# Varying a nanobody against a bacterial nucleoid-associated protein

The target is the bacterial nucleoid-associated protein CMO66_06940.

Target sequence: MASLNKLMKQAMRAQQQAEEVQAQLSERTVESTSGGGAVKVVAKCDGAIQSIKIDPEALNPDDAEMLEDMLLTAVNTAISQGQSIQREEMGKITSGLGLPGMGM

Starting nanobody, numbered sequentially along the chain: EVQLVESGGGLVQPGGSLTLSCAASGFTVSGKTMAWYRQAPGKKRELVAGIATSGGPFYMDSVKGRFTISRDNAKNSVYLQMNSLRAEDTAVYYCARRGRRDSSFRYRTHWGQGTLVTVSS

This is the structural model for those sequences.
């Protein structure tokens, strides 16, 4: 009984830490560019896109399909970078518990 | 009808150079959005470099400083000078005329057949 209650308390503390880290990740950002700076995307590490900036030289309607390709690259890069940070920070919590494999 | 014919691909050593050519017929390349794309085995086709309608070049960050896109209106052709080639540049390279989308999204990119670039030691 006592060792089961201790394990439950440890799990509850890990859950609270994970919630706190997840809240901090929503305030942390990453930036990516494409087209040599023609597109700049800022993403939050929780997966949300915070801002997109486009160089006016890329805003001609006749260049729309090329701009779309540059946007896709910048957005996907920003999201991927944010996901890497999220995995790293969550991995620190599971490593502190000594529970291998939980953080993948 | 619109045609784009790529040429200039081949086998090169890492650090080497190639010039790709794209001959256009059925339209004039002047004032058009022209671009080079590449597709490595098992990967999606990706933008490499483009010339906007204004003439300004855009380069994806993976090739900036190594590749140069240019346009020769007299020959109705577009070129990609590739320097400092790396193994990860191995792909089929496609020339394309990119365009604007209409309100119904019907405009389509015109693609060439591609030219293979292999960078291998």
């Amino acid at each position: 009984m006592a060792s089961l209650n201790k394990l439950m308390k440890q799990a509850m503390r890990a859950q609270q830490q994970a919630e706190e880290v997840q809240a901090q990740l929503s305030e942390r950002t990453v930036e990516s560019t494409s087209g040599g700076g023609a597109v700049k995307v800022v993403a939050k590490c929780d997966g949300a896109i915070q801002s997109i900036k486009i160089d006016p030289e890329a805003l001609n309607p006749d260049d729309a399909e090329m701009l779309e390709d540059m946007l896709l690259t910048a957005v996907n890069t920003a999201i991927s970078q944010g996901q890497s940070i999220q995995r790293e920070e969550m991995g620190k919590i599971t490593s502190g518990l000594g529970l291998p494999g939980m953080g993948m | 009808e619109v045609q784009l014919v790529e040429s200039g691909g081949g086998l090169v050593q890492p650090g080497g150079s190639l010039t790709l050519s794209c001959a256009a017929s059925g339209f004039t390349v002047s004032g058009k959005t022209m671009a080079w794309y590449r597709q490595a085995p098992g990967k999606k086709r990706e933008l490499v470099a483009g010339i906007a309608t204004s003439g300004g070049p855009f380069y994806m960050d993976s090739v900036k400083g190594r590749f140069t896109i240019s346009r020769d209106n007299a020959k109705n052709s577009v070129y990609l000078q590739m320097n400092s080639l790396r193994a990860e540049d191995t792909a089929v390279y496609y020339c394309a005329r990119r365009g604007r989308r209409d309100s119904s999204f019907r405009y389509r990119t015109h693609w060439g057949q591609g030219t293979l670039v292999t960078v291998s030691s």

All structures and binding effects here come from computation, and none has been measured.

## Step 1: T33I

Binder Thr33, in CDR1, hydrogen-bonds to the target's Asp63 and Asp62 backbone and rests against its Met66. Introducing T33I is predicted to lower binding sharply.

The variant has no reliable pose. Isoleucine is larger and lacks a hydroxyl, which probably suits this polar spot poorly.

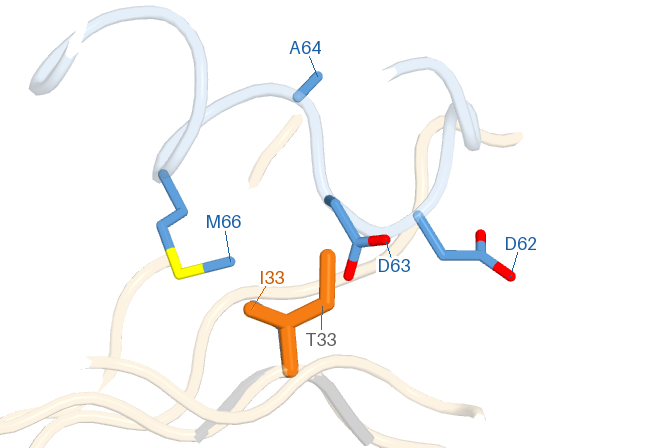
T33I laid onto the earlier pose, with the old side chain gray, the new one orange and target Asp62, Asp63, Ala64 and Met66 blue. The close-ups each come from a single predicted structure, whose polar contacts are dashed; the text follows the consensus of the predictions, so the two can differ.

## Step 2: A52I/R101G

The binder is altered by A52I/R101G. Its Ala52, in CDR2, grazes target Asp63 and Met66, while its Arg101, in CDR3, forms salt bridges with target Glu65 and Glu68. The modelled grip loosens.

No dependable pose emerges. Lost charge pairing or crowding at position 52 could be responsible.

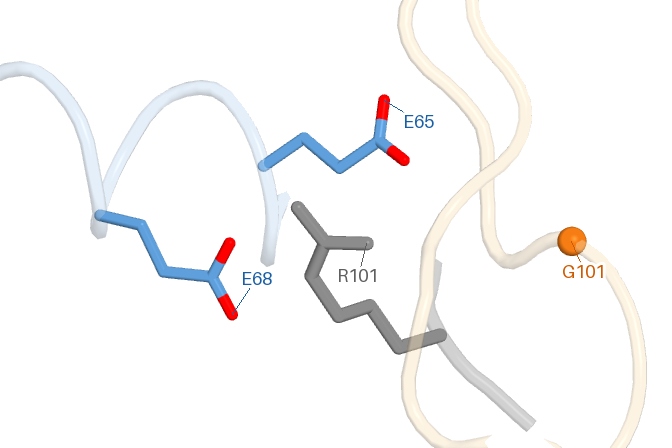
R101G laid onto the earlier pose, beside target Glu65 and Glu68.

## Step 3: T53H/R98G

Binder Thr53, in CDR2, touches target Asp62 and hydrogen-bonds to Asp63 through side chain and backbone. Binder Arg98, in CDR3, pairs with target Glu65 and Asp69. With T53H/R98G, predicted binding weakens.

The new contacts are uncertain. Histidine may fit poorly against the aspartates, or glycine may leave a gap at the base of CDR3.

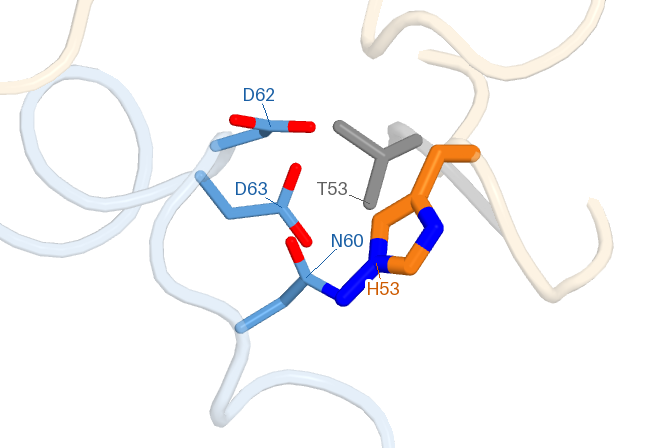
T53H near target Asn60, Asp62 and Asp63.

## Step 4: T53N/Y59S

This step replaces binder Thr53, the partner of target Asp63, along with CDR2's Tyr59, whose backbone bonds to that of target Gly36. The T53N/Y59S variant is computed to be a far worse binder than the current lead, which is still the starting design.

It cannot be placed with confidence. Asparagine may miss threonine's bonding geometry, though either substitution could be to blame.

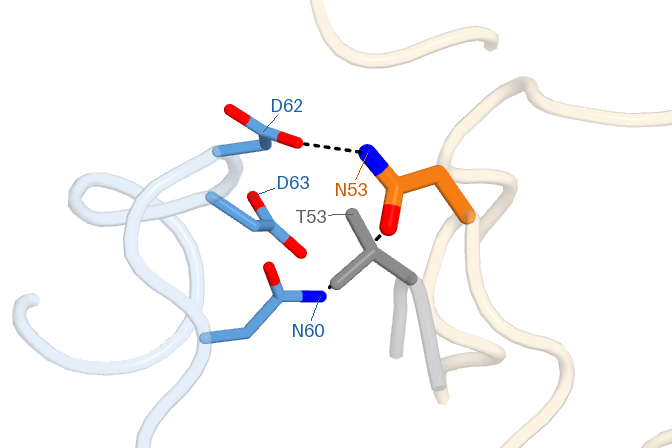
T53N beside target Asn60, Asp62 and Asp63.

## Step 5: Y59Q

Now binder Tyr59, with its backbone bond to target Gly36, changes alone. With Y59Q installed, the nanobody is expected to prove an inferior binder.

There is no trustworthy pose to explain this. Glutamine could make the same backbone bond, so the side chain may matter indirectly, through local shape.

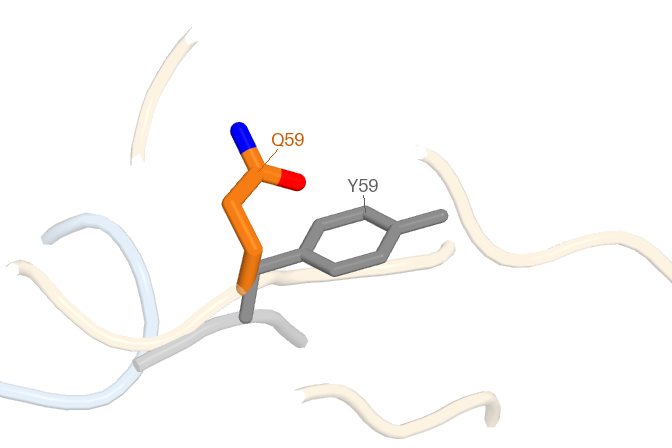
Y59Q, with no target residue near enough to draw.

## Step 6: G50D

Binder Gly50, at the start of CDR2, only brushes target Met66. The binder with G50D is a much weaker predicted hit than the current lead.

The model settles on no clear pose. A likely problem is that aspartate forces bulk and charge against a hydrophobic residue on an already acidic surface.

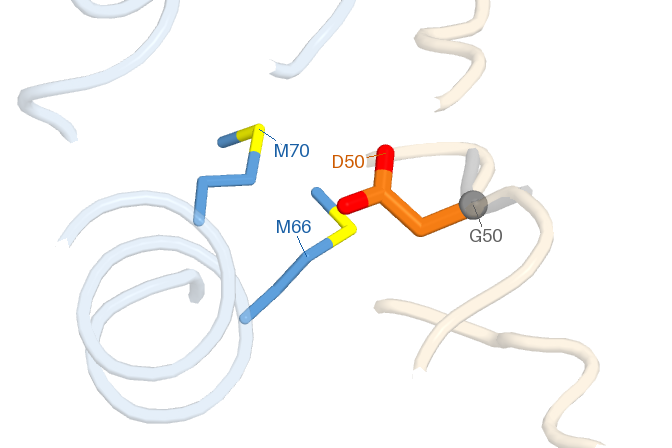
G50D laid onto the earlier pose, by target Met66 and Met70.

## Step 7: Y107T

Binder Tyr107, in CDR3, makes only glancing contact with target Glu65. Introducing Y107T is predicted to leave binding about intact, and the current lead stays.

Threonine touches Glu65 just as lightly, suggesting that the ring adds little in this design. Elsewhere, binder Phe58 trades target Glu57 for Gly35, and binder Asp61 loses its bond to target Gly36.

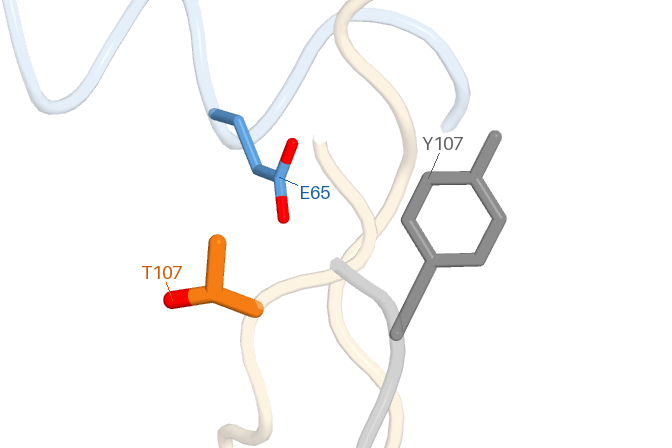
Y107T near target Glu65, with the old binder laid onto the new pose.

## Step 8: A52V

The binder is altered by A52V, enlarging a side chain that just reaches target Asp63 and Met66. Its computed grip stays much as it was, and the substitution is not kept.

Valine sits against target Asp63, but binder Leu47 parts from target Asp69 and binder Arg101 loses its salt bridge to target Glu65. Gain and losses may cancel.

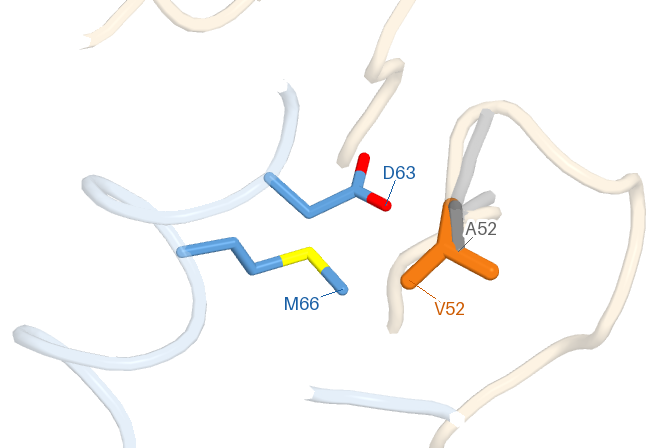
A52V beside target Asp63 and Met66.

## Step 9: A52V/Y59F

Valine again replaces binder Ala52, near target Asp63 and Met66, while binder Tyr59, the backbone partner of target Gly36, loses its hydroxyl. With A52V/Y59F, modelled binding weakens.

No reliable pose results. Since A52V alone is about neutral, suspicion falls on Y59F or the combination.

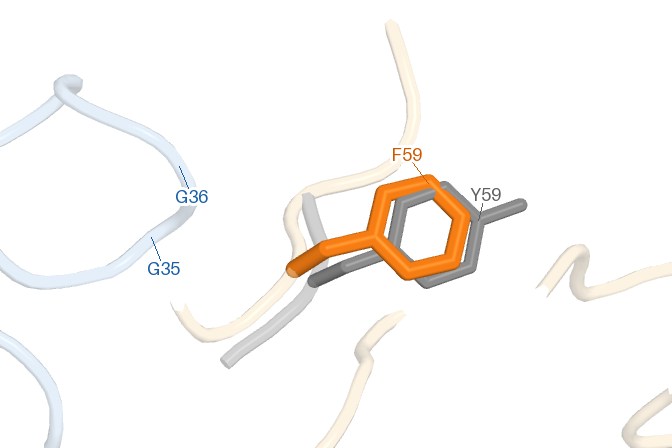
Y59F next to target Gly35 and Gly36.

## Step 10: T33H

Histidine replaces binder Thr33, which contacts target Asp62, Asp63 and Met66. The T33H variant is predicted to be a far worse binder than the current lead.

Its placement is uncertain. Histidine can form hydrogen bonds yet fares like isoleucine, which suggests that space here is limited.

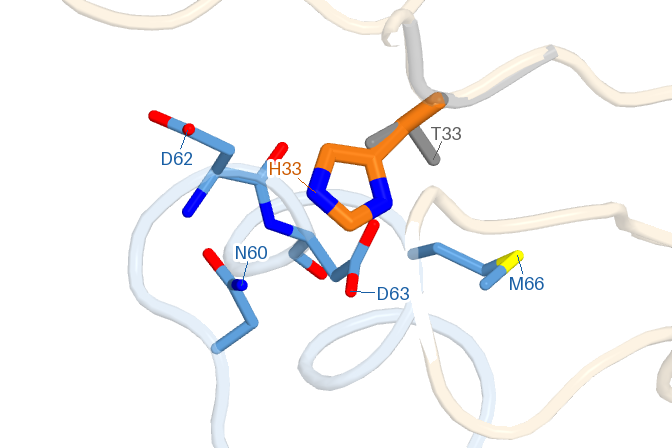
T33H laid onto the earlier pose, among target Asn60, Asp62, Asp63 and Met66.

## Step 11: F58K/Y59S

Binder Phe58, in CDR2, lies against target Ala38, Glu57, Ala58, Met66 and Met70, and its neighbour Tyr59 bonds to target Gly36. With F58K/Y59S installed, the nanobody is expected to be an inferior binder.

No convincing pose is found. Lysine seems a poor match for this largely nonpolar patch, but Y59S may contribute too.

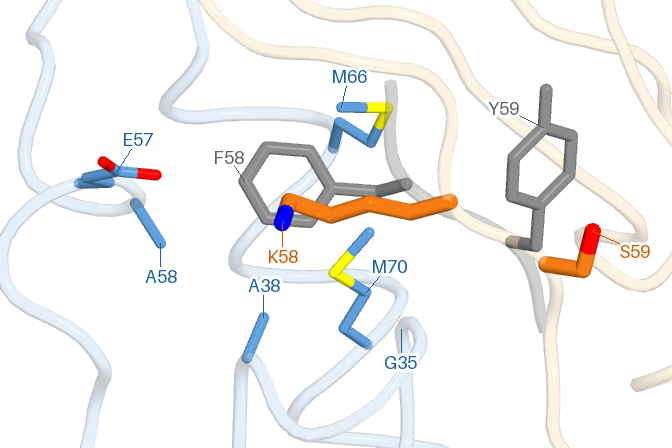
F58K/Y59S with target Gly35, Ala38, Glu57, Ala58, Met66 and Met70.

## Step 12: T33S/R98L

Binder Thr33 bonds to target Asp62 and Asp63 and touches Met66, while binder Arg98 forms salt bridges with target Glu65 and Asp69. The binder with T33S/R98L is a stronger predicted hit and becomes the current lead.

Ser33 keeps the hydrogen bonds and leans on target Asp63, while Leu98 covers target Met66. The binder's Leu47, Ser54 and Tyr107 gain contacts with target Met66, Glu57 and Ala64 respectively, though its Gly99 and Arg101 lose polar links to target Glu65. Burying the methionine may outweigh the lost salt bridges, but neither substitution is tested alone.

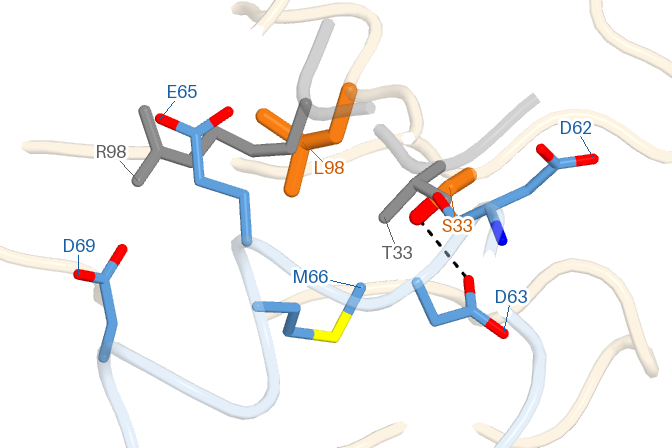
T33S/R98L with target Asp62, Asp63, Glu65, Met66 and Asp69.

## Step 13: F58Y

Binder Phe58 fills the patch formed by target Ala38, Glu57, Ala58, Met66 and Met70. Introducing F58Y is predicted to leave binding roughly unchanged, so phenylalanine stays.

Tyrosine hydrogen-bonds to the target's Asp55 and reaches its Gly35, but gives up its Glu57 and Met66. This looks like an even trade.

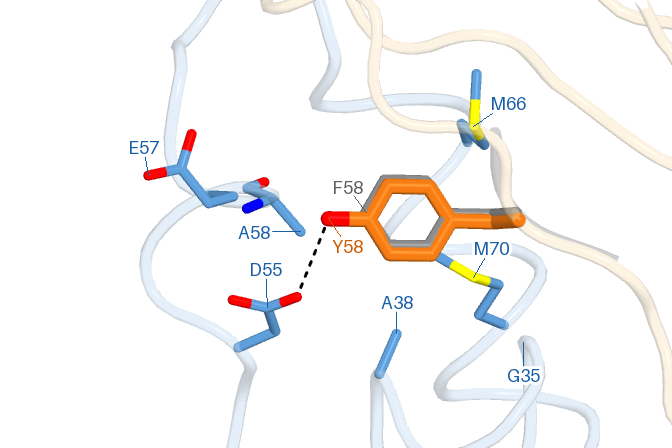
F58Y among target Gly35, Ala38, Asp55, Glu57, Ala58, Met66 and Met70.

## Step 14: Y59P

The binder is altered by Y59P, where the current lead's tyrosine makes backbone bonds with target Gly35 and Gly36. The modelled grip tightens, and the substitution is carried forward.

Pro59 keeps the backbone bond to target Gly36 and nestles against it. Binder Gly99, Tyr107 and Thr109 gain contacts with target Glu65, while binder Leu47 leaves target Met66. Proline's ring may hold the backbone in a useful shape, as the other replacements tried here would not.

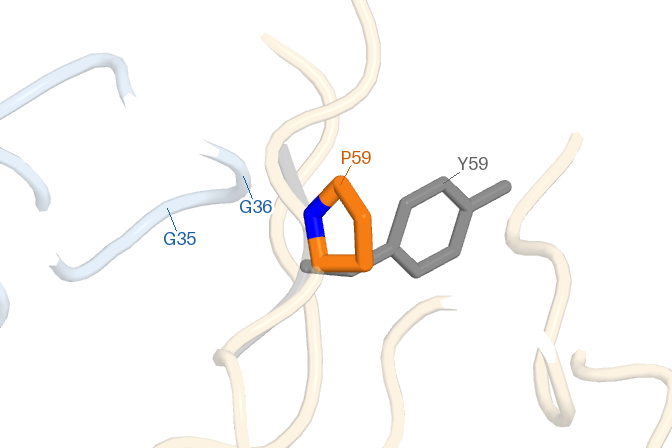
Y59P beside target Gly35 and Gly36.

## Step 15: S54N/L98F

Binder Ser54, in CDR2, now only skims target Glu57, and binder Leu98 rests on target Glu65 and Met66. With S54N/L98F, predicted binding weakens, and neither is kept.

Asn54 bonds to target Glu57 and Phe98 retains leucine's partners. However, binder Gly99 and Tyr107 lose their bonds to the backbone of target Glu65, and binder Arg100 leaves target Pro61. The larger ring may displace CDR3, although S54N cannot be ruled out.

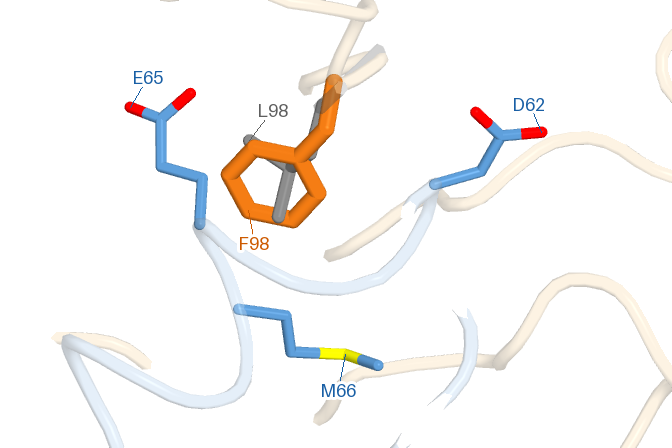
L98F near target Asp62, Glu65 and Met66.

## Step 16: F105G

Binder Phe105, in CDR3, has no lasting contact with the target. The F105G variant is computed to be a better binder than the current lead, and replaces it.

Glycine makes no steady contact either, while binder Thr53 loses a bond to target Asn60 and binder Phe58 moves off target Met66. The contacts do not explain the gain, though glycine might relieve strain in the loop.

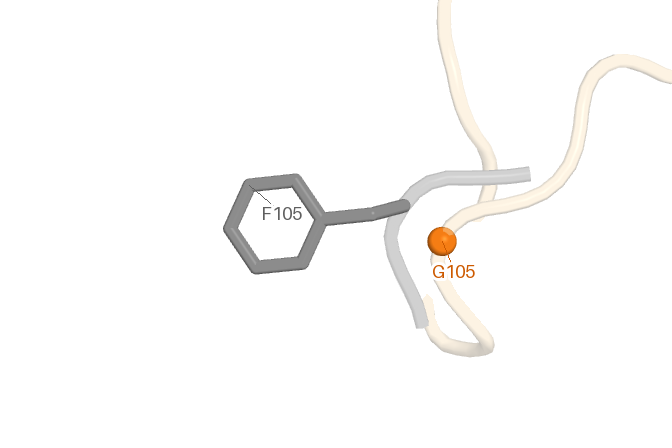
F105G, with no target residue near enough to draw.

## Step 17: S33A

Binder Ser33 sits against target Asp63 and hydrogen-bonds to it. With S33A installed, the nanobody is expected to prove an inferior binder, so serine stays.

Alanine merely grazes target Asp62 and Asp63. Binder Phe58 regains target Met66, but binder Ser54 and Gly99 lose bonds to target Glu57 and Glu65 respectively. Small size alone seems insufficient without the hydroxyl.

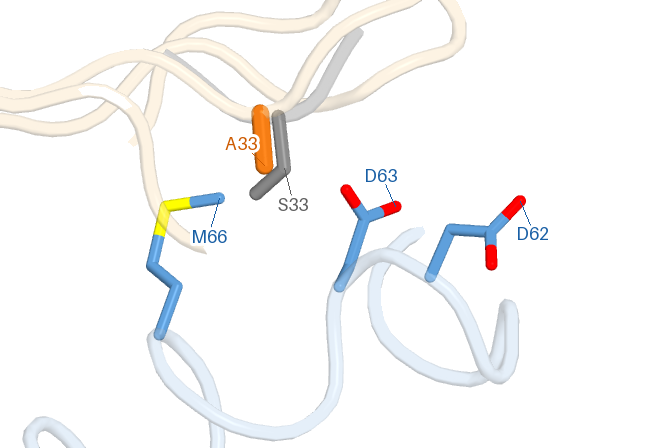
S33A beside target Asp62, Asp63 and Met66.

## What this target wants from a binder

The best design overall carries T33S/Y59P/R98L/F105G. It is predicted to bind far better than the start, with a confidently modelled interface.

Final sequence: EVQLVESGGGLVQPGGSLTLSCAASGFTVSGKSMAWYRQAPGKKRELVAGIATSGGPFPMDSVKGRFTISRDNAKNSVYLQMNSLRAEDTAVYYCARLGRRDSSGRYRTHWGQGTLVTVSS

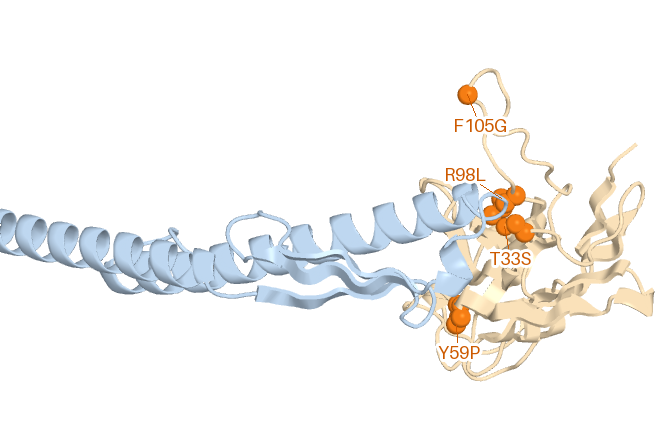
The whole final complex, with the target pale blue, the binder pale orange and side chains that differ from the start as orange spheres.

The site combines acidic residues, a nonpolar patch and a glycine-rich loop. Facing target Asp63, the predictions favor small hydroxyl side chains, as in binder Ser33 and Thr53. Binder Arg100 and Arg101 supply positive charge for target Asp62 and Glu68. Hydrogen bonds link binder Tyr37 to target Asp69, binder Ser54 to target Glu57, and binder Gly99, Tyr107 and Thr109 to target Glu65.

Around target Met66 and Met70, the predictions favor hydrophobic cover: an aromatic ring at binder position 58, Met60 nearby, and Leu98, tested together with Ser33. Target Gly35 and Gly36 offer backbone bonds, best met among these variants by binder Pro59. Away from the interface, glycine is favored over phenylalanine at binder position 105.

The predictions argue most strongly against bulk at binder position 33 and aspartate at 50. They also disfavor removing the hydroxyl at 33 or placing glutamine at 59. Replacing binder Thr53 or Arg101, putting lysine at 58 or putting phenylalanine at 98 looks risky too, although that evidence comes only from paired substitutions.